Student: How does a binder meet a surface where positive and negative side chains sit close together, beside nonpolar patches and exposed loop backbone? That is the problem at this site on a DUF1367 family protein from Gammaproteobacteria.

The target sequence is: MAELVLLKGLSGLVPYNPESEEIIKNLKLGAIIQAKFNQPRNPQFHRKFMALLNLAFDHFEPKPIVYNEVAIVPEKNFEEFRRWVTIRAGFFDFIGYPNGTYRARAKSISFANMDEQEFSHLYSKAIDVLLEDVLNDYETYDQVESTVNKIIGFA

The starting minibinder, of 82 residues, is: DKKEESKKILERLEKEVKELQENPNPSKEEIEDVKMEVSYAKDDVEEYLYPANGKPKLSEEFAEYALKKLQKLYNILKEMLQ

Predicted structure:
């Protein structure tokens, strides 16, 4: 299976590098090609998402619970919080069990498992989730974006 | 140390995959669970490489090594489910 790297130009998709140019050159004139595309992940956008999550993670403390008549403050864990946000943003699979019960399992956000378009949607939905449930001091999407951009600029 | 933590997780996942490969009748549920653990390990390595503060907790060389090994484990598990 051939692997191409393409650039979207004004007139369409063109080869981005000499290896891709050679692959296209070797296609027969008039050939019909079936292809699947993904958009490569941007590490700086991943960093931006981590900044959003850290902002929100610092914004809450778990409420005490009672277990066996003892008050316990539940632990918060960043990776579990990331998964909770990912699920709430709509990026999960249903996992079924033998008795018809089920749970949601957060999708992986790794560069190999999620392309840049999917990740962009996750990011936008995550802001909405966090505004509703966590970032009580914030009123708008743009306020959250502005704060995240300042965090990235100072890092 | 995130490098040491990542090495330990890699070693555990390699062992778990080997045990599944040697099992004559592994359950699909067990394979799926380990595959998801591998996927979450990728998430963690990428978090450590590209943290919010821009100061990586892993070298690029080690992160690339770890992600390549994790992808190989993922592919083995994916094939076992087919």

Tutor: It has to balance charge, hydrogen bonding and shape, here mainly through its second helix and the loop that follows. Every structure and every verdict on binding that we discuss is computed rather than measured.

Student: What happens with p.Ser39Tyr, in the binder's second helix?

Tutor: It brings a large predicted loss. Serine only grazes target Ser108 and Asn113, and the mutant has no reliable placement on the target. A bulky ring may not fit so near that loop.

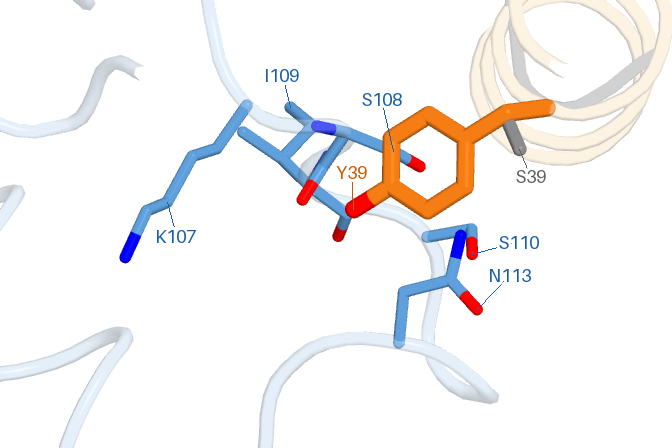
The p.Ser39Tyr substitution overlaid on the earlier pose, with the old side chain gray, the new one orange, and target residues including Ser108 and Asn113 blue. Throughout, dashed lines are the polar contacts of just the one model drawn; a bond that most other predictions lack is treated as absent in the text.

Student: And p.Glu46Lys, further along that helix?

Tutor: A loss is predicted. Glutamate rests against target Ser110 and Phe111 and hydrogen bonds to the Phe111 backbone. Lysine cannot accept such a bond, which may explain why the mutant's position is uncertain.

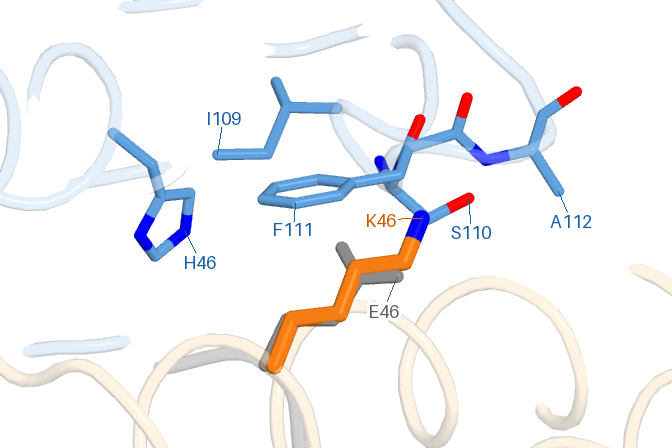
The p.Glu46Lys substitution overlaid on the earlier pose, near target Ser110 and Phe111.

Student: How does p.Asp43His fare?

Tutor: The predicted loss is large. This helix aspartate forms a salt bridge with target Arg82 and hydrogen bonds to target Ser108 and the backbone of Ile109 and Ser110. No dependable complex emerges with histidine, whose ring probably cannot reproduce that compact network.

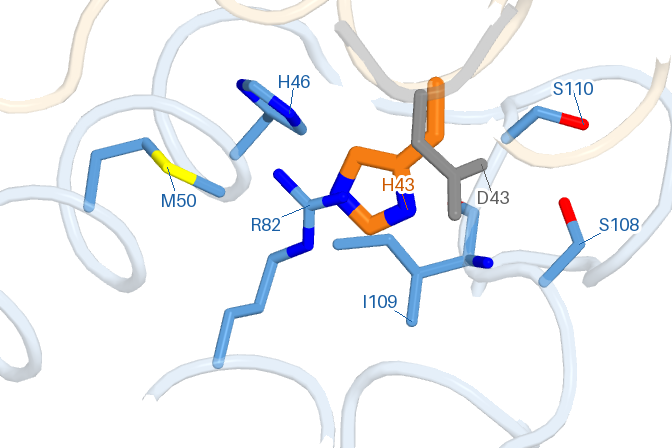
The p.Asp43His substitution overlaid on the earlier pose, among target Arg82, Ser108, Ile109 and Ser110.

Student: What about p.Ser39Tyr/p.Tyr50Trp/p.Asn53Asp?

Tutor: Together they give a large predicted loss, with no clear docking. In the binder's loop, Tyr50 lies against target Pro43, His46 and Phe111, while Asn53 brushes target Arg47 and Ala155. Since p.Ser39Tyr is costly alone, we cannot judge the loop substitutions.

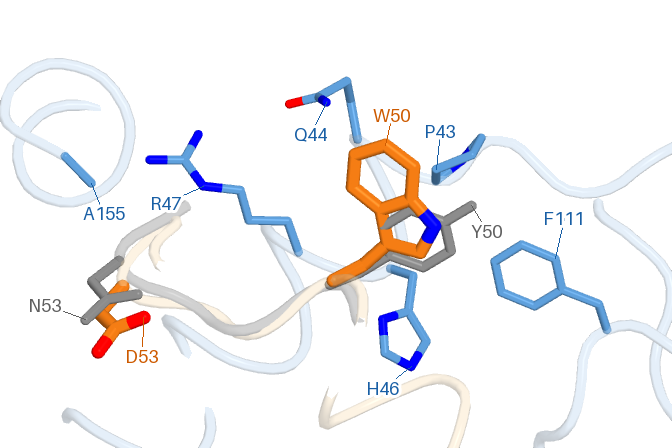
The p.Tyr50Trp/p.Asn53Asp substitutions overlaid on the earlier pose, near target Pro43, His46, Arg47 and Phe111.

Student: And p.Met36Asp/p.Asp43Asn/p.Glu47Met, all in the second helix?

Tutor: This mutant shows a large predicted loss and cannot be placed reliably. Binder Met36 originally touches target Arg105 and Ser108, and both replaced acids pair with target Arg82. Removing those charges could matter, but no substitution is isolated.

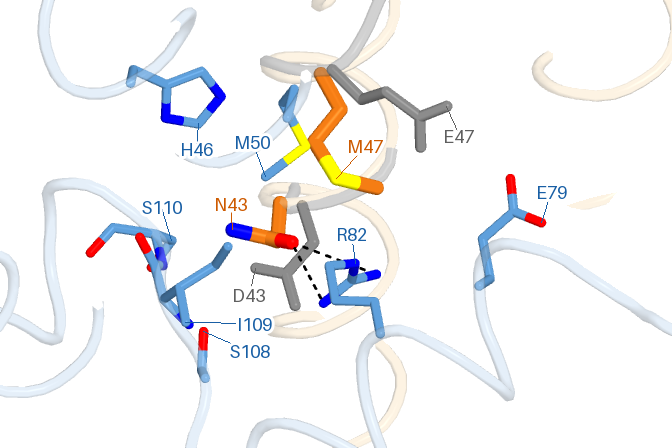
The p.Asp43Asn/p.Glu47Met substitutions with target Met50, Glu79, Arg82 and Ser108.

Student: What does p.Glu32Lys/p.Ser39Tyr/p.Ala52Ser do?

Tutor: It produces a large predicted loss, leaving the pose unresolved. Binder Glu32 scarcely reaches target Arg105, while binder Ala52 nestles against target Met50 and Ala51 and bonds through its backbone to target Arg47. Serine adds polarity there, but p.Ser39Tyr could account for the result by itself.

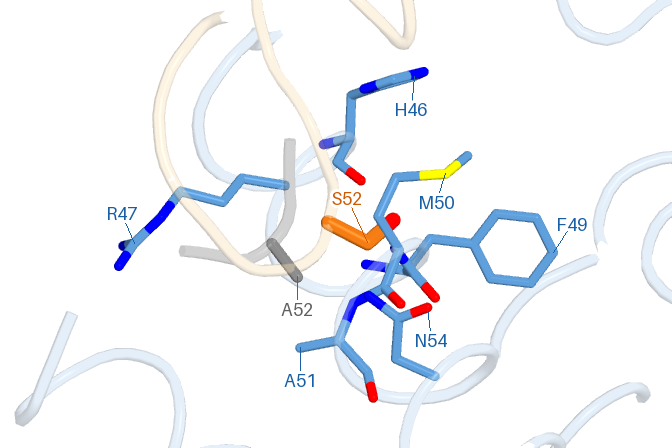
The p.Ala52Ser substitution overlaid on the earlier pose, beside target Arg47, Met50 and Ala51.

Student: What comes of the charge reversal p.Glu47Lys?

Tutor: A large predicted loss follows. Glutamate contacts target Met50 and Phe78 and pairs with target Arg82, though it sits near the like charge of target Glu79. The mutant has no trustworthy pose, perhaps because lysine replaces attraction to Arg82 with repulsion.

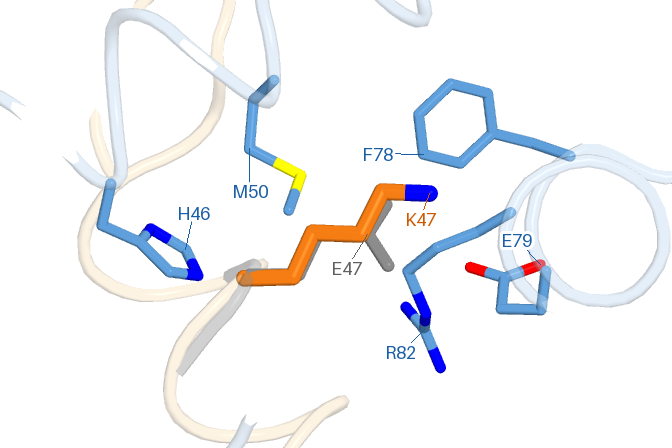
The p.Glu47Lys substitution overlaid on the earlier pose, near target Phe78, Glu79 and Arg82.

Student: How about p.Asp43Glu/p.Glu46Arg/p.Tyr50Phe?

Tutor: That is a large predicted loss, without a convincing complex. Both binder acids that bond to the target's loop backbone change, one growing longer and one turning positive, and the ring against target Pro43 loses its hydroxyl. Their effects cannot be separated.

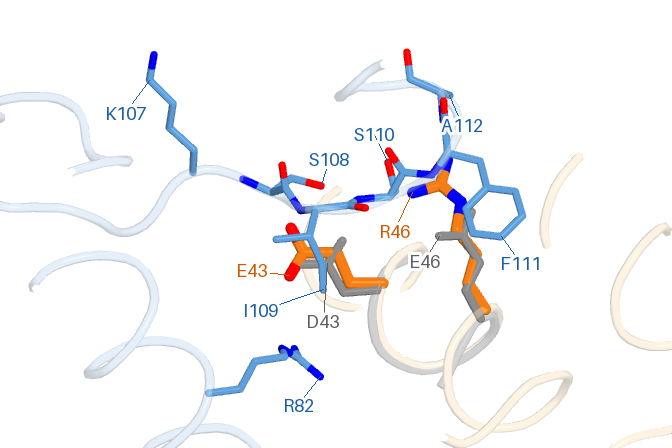
The p.Asp43Glu/p.Glu46Arg substitutions overlaid on the earlier pose, near target Arg82, Ser110 and Phe111.

Student: And p.Tyr40Trp/p.Asp43His/p.Tyr50Met?

Tutor: The prediction is again a large loss, with the docking uncertain. Binder Tyr40 leans on target Arg83 and hydrogen bonds to the backbone of target Ala106. Replacing either tyrosine might disturb packing, but p.Asp43His already carries a large penalty alone.

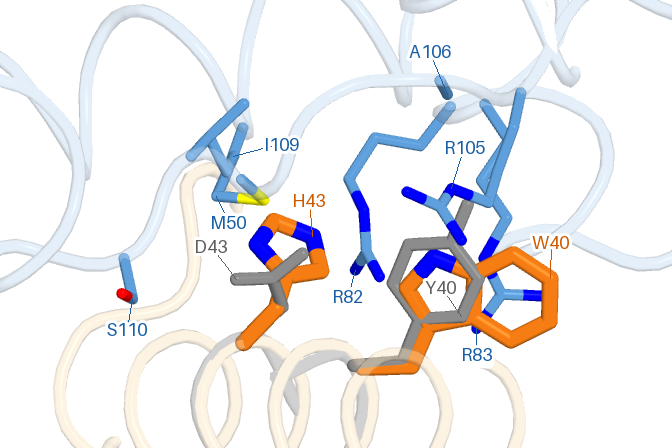
The p.Tyr40Trp/p.Asp43His substitutions overlaid on the earlier pose, near target Arg82, Arg83 and Ala106.

Student: What happens with p.Glu46Asp?

Tutor: It gives a large predicted loss and no settled pose. Aspartate keeps the charge but is one carbon shorter, so it may fail to reach the backbone of target Phe111. Negative charge alone appears insufficient here.

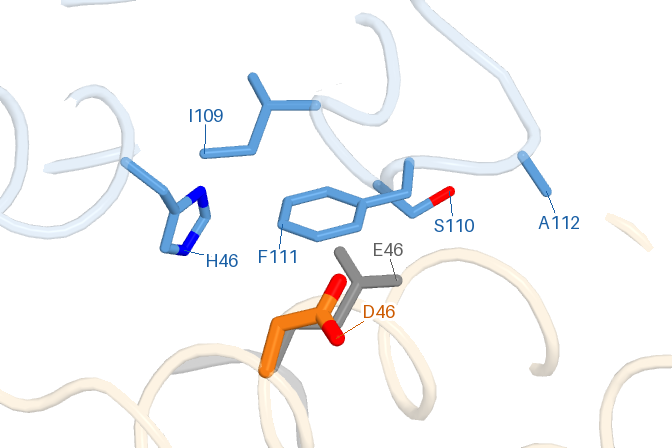
The p.Glu46Asp substitution beside target Ser110, Phe111 and Ala112.

Student: And p.Glu47Gln?

Tutor: A large predicted gain makes this mutant the current lead, replacing the starting design. Glutamine preserves the packing against target Met50 and Phe78. It gives up the salt bridge but hydrogen bonds to both target Glu79 and Arg82. A neutral amide can donate to an acid and accept from an arginine, so it plausibly satisfies both neighbors while removing the repulsion.

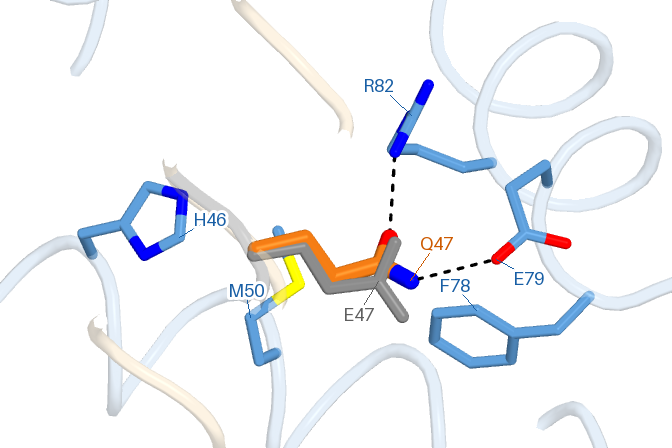
The p.Glu47Gln substitution among target Met50, Phe78, Glu79 and Arg82.

Student: On that background, what does p.Ala52Val do?

Tutor: It registers a predicted loss. The binder adopts a different pose, with valine against target Asp93 instead of alanine's partners, target Arg47, Met50 and Ala51. The original spot may be too tight for a branched side chain.

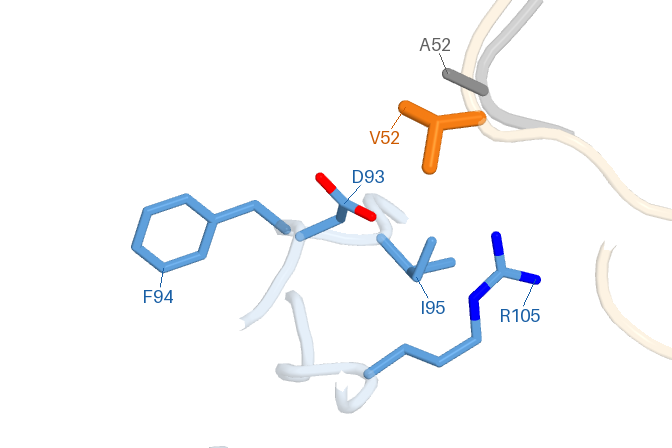
The p.Ala52Val substitution near target Asp93 and Arg105, with the old binder overlaid on the new pose.

Student: What about p.Met36Tyr/p.Lys42Met/p.Asn53Asp?

Tutor: This is a predicted gain, and all three join Gln47 in the current lead. Binder Tyr36 keeps methionine's contact with target Arg105 and adds a hydrogen bond to target Asp93. Binder Met42 touches target Ser110 as lysine did, and Asp53 stays peripheral. Elsewhere, binder Ser39 trades a hydrogen bond to target Asn113 for a backbone one to target Ser108, binder Tyr74 bonds to Asn113, and binder Tyr50 loses its backbone bond to target His46. Tyr36 is a plausible contributor, but the credit belongs to the set.

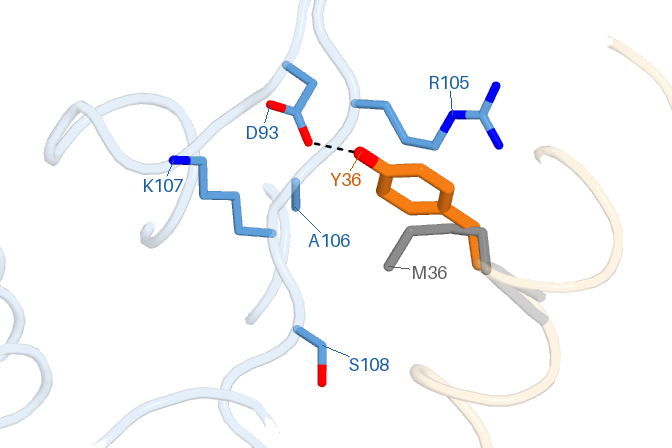
The p.Met36Tyr substitution beside target Asp93 and Arg105.

Student: How does p.Glu46Gly compare with the current lead?

Tutor: It suffers a large predicted loss, and its placement becomes unreliable. Glycine has no side chain to meet target Ser110 or bond to target Phe111, and it may also loosen the binder's helix.

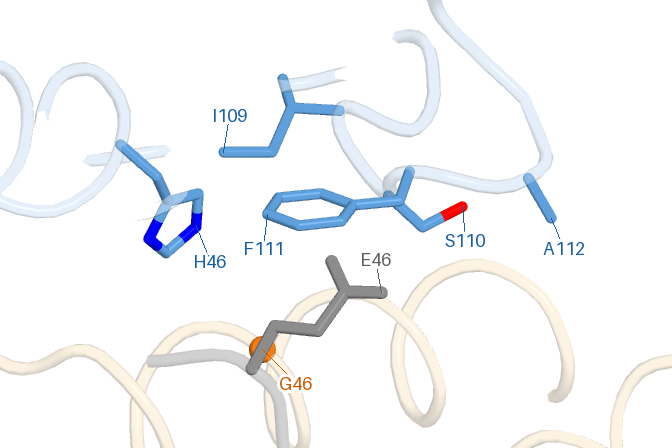
The p.Glu46Gly substitution near target Ser110 and Phe111.

Student: And p.Tyr40Leu?

Tutor: The result is a predicted loss. Tyrosine lies against target Arg83 and Ala106 and bonds to the latter's backbone, whereas leucine only skims Arg83. Binder Tyr36 switches its hydrogen bond from target Asp93 to Ala106. Binder Asp33 loses a salt bridge to target Arg105, and binder Ser39 its bond to target Ser108. Tyrosine's reach and hydroxyl seem to help position this stretch of helix.

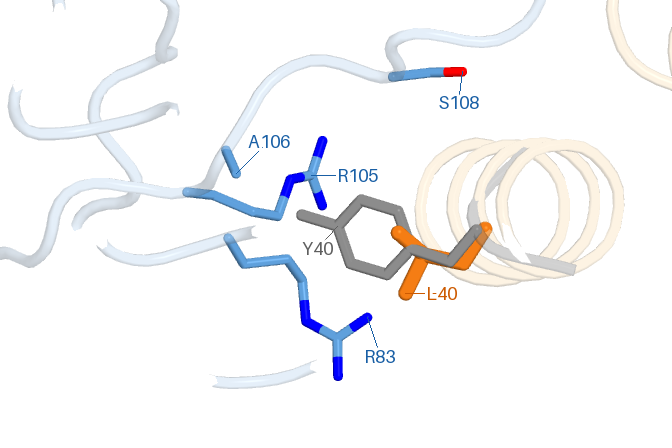
The p.Tyr40Leu substitution with target Arg83, Arg105 and Ala106.

Student: What does p.Glu46His give?

Tutor: A large loss is predicted, with no well-defined complex. Histidine can form hydrogen bonds, but its rigid ring probably cannot meet the backbone of target Phe111 as glutamate does.

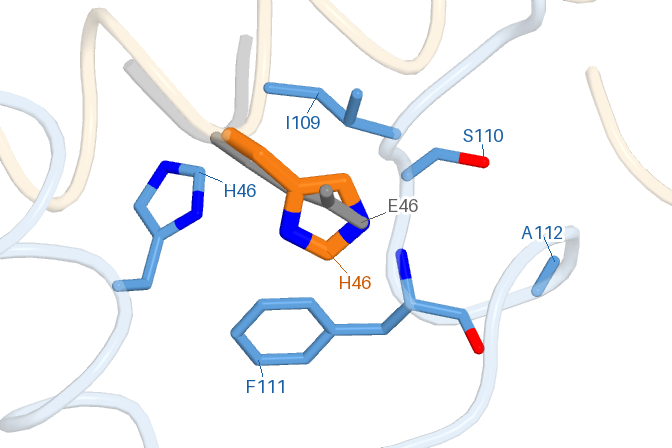
The p.Glu46His substitution beside target Ile109, Ser110 and Phe111.

Student: How about p.Glu32Ile/p.Tyr36Glu/p.Glu46Asn?

Tutor: They amount to a large predicted loss. Binder position 32 remains marginal. Binder Glu36 forms salt bridges with target Arg103 and Arg105 but lacks the bond to target Asp93. Binder Asn46 still touches target Ser110 and Phe111, without the backbone bond. The binder also loses Asp33's salt bridge, Ser39's backbone bond and Tyr40's packing against target Ala106. The new charge pairs apparently do not compensate, though no single cause is isolated.

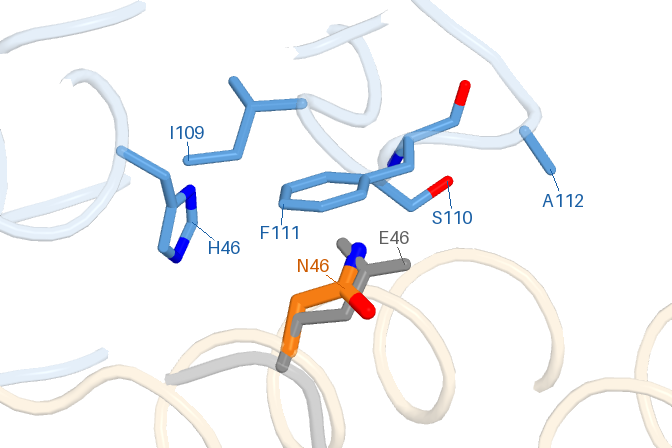
The p.Glu46Asn substitution near target Ser110 and Phe111.

Student: And p.Ser39Ile/p.Gln47Met/p.Tyr74Val?

Tutor: Here too the predicted loss is large. Methionine retains contact with target Met50 and Phe78 but drops the bonds to target Glu79 and Arg82. Isoleucine lacks the backbone bond to target Ser108, and valine, in the third helix, lets go of target Asn113. Binder Tyr50 regains its bond to target His46, while binder Tyr40, Met42 and Asp43 lose some packing. Missing polar contacts are a likely cause, but we cannot apportion it.

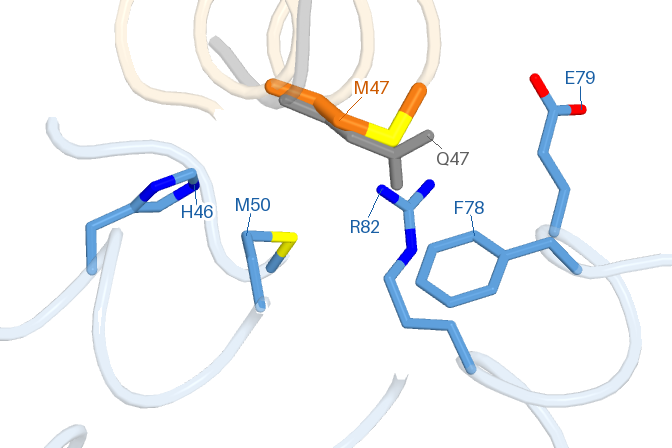
The p.Gln47Met substitution among target Met50, Phe78, Glu79 and Arg82.

Student: What happens with p.Tyr48Ala?

Tutor: It yields a predicted loss. This second-helix tyrosine only brushes target Glu79, and alanine makes no lasting contact. Binder Asp43 also stops packing against target Ile109. These small changes do not clearly explain the result.

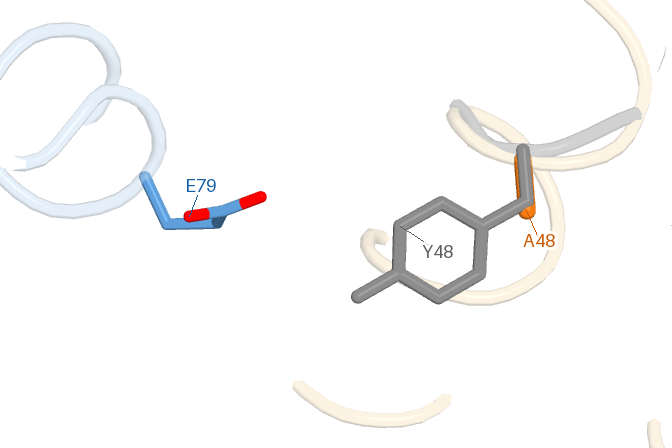
The p.Tyr48Ala substitution near target Glu79.

Student: Which design is best overall?

Tutor: The current lead, p.Met36Tyr/p.Lys42Met/p.Glu47Gln/p.Asn53Asp, which shows a large predicted gain over the start and a confidently modelled interface.

Its sequence is: DKKEESKKILERLEKEVKELQENPNPSKEEIEDVKYEVSYAMDDVEQYLYPADGKPKLSEEFAEYALKKLQKLYNILKEMLQ

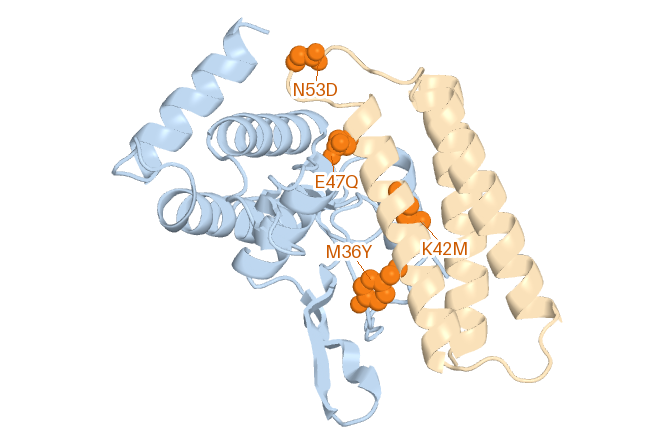
The whole final complex, with the target pale blue, the binder pale orange, and side chains that differ from the start as orange spheres.

Student: So what does this target want from a binder?

Tutor: The predictions favor a helix presenting Asp43 and Glu46 to the target's loop backbone from Ile109 to Phe111, with glutamate's length apparently important. At binder position 47 they favor a neutral amide that packs against target Met50 and Phe78 while bonding to both Glu79 and Arg82. Binder Asp44 still supplies a salt bridge to that arginine.

Around this center they favor binder Tyr40 against target Arg83 and Ala106, a small Ala52 in the binder's loop, and keeping binder Tyr48. Binder Tyr36 is supported only as part of a combination, and binder Tyr50 and Tyr74 make contacts whose separate value is unknown.

They disfavor tyrosine at binder position 39, histidine at 43, every replacement tried at 46, lysine at 47 and valine at 52. Matching the reach and hydrogen bonding of each side chain to its partners appears to count for more than adding charge.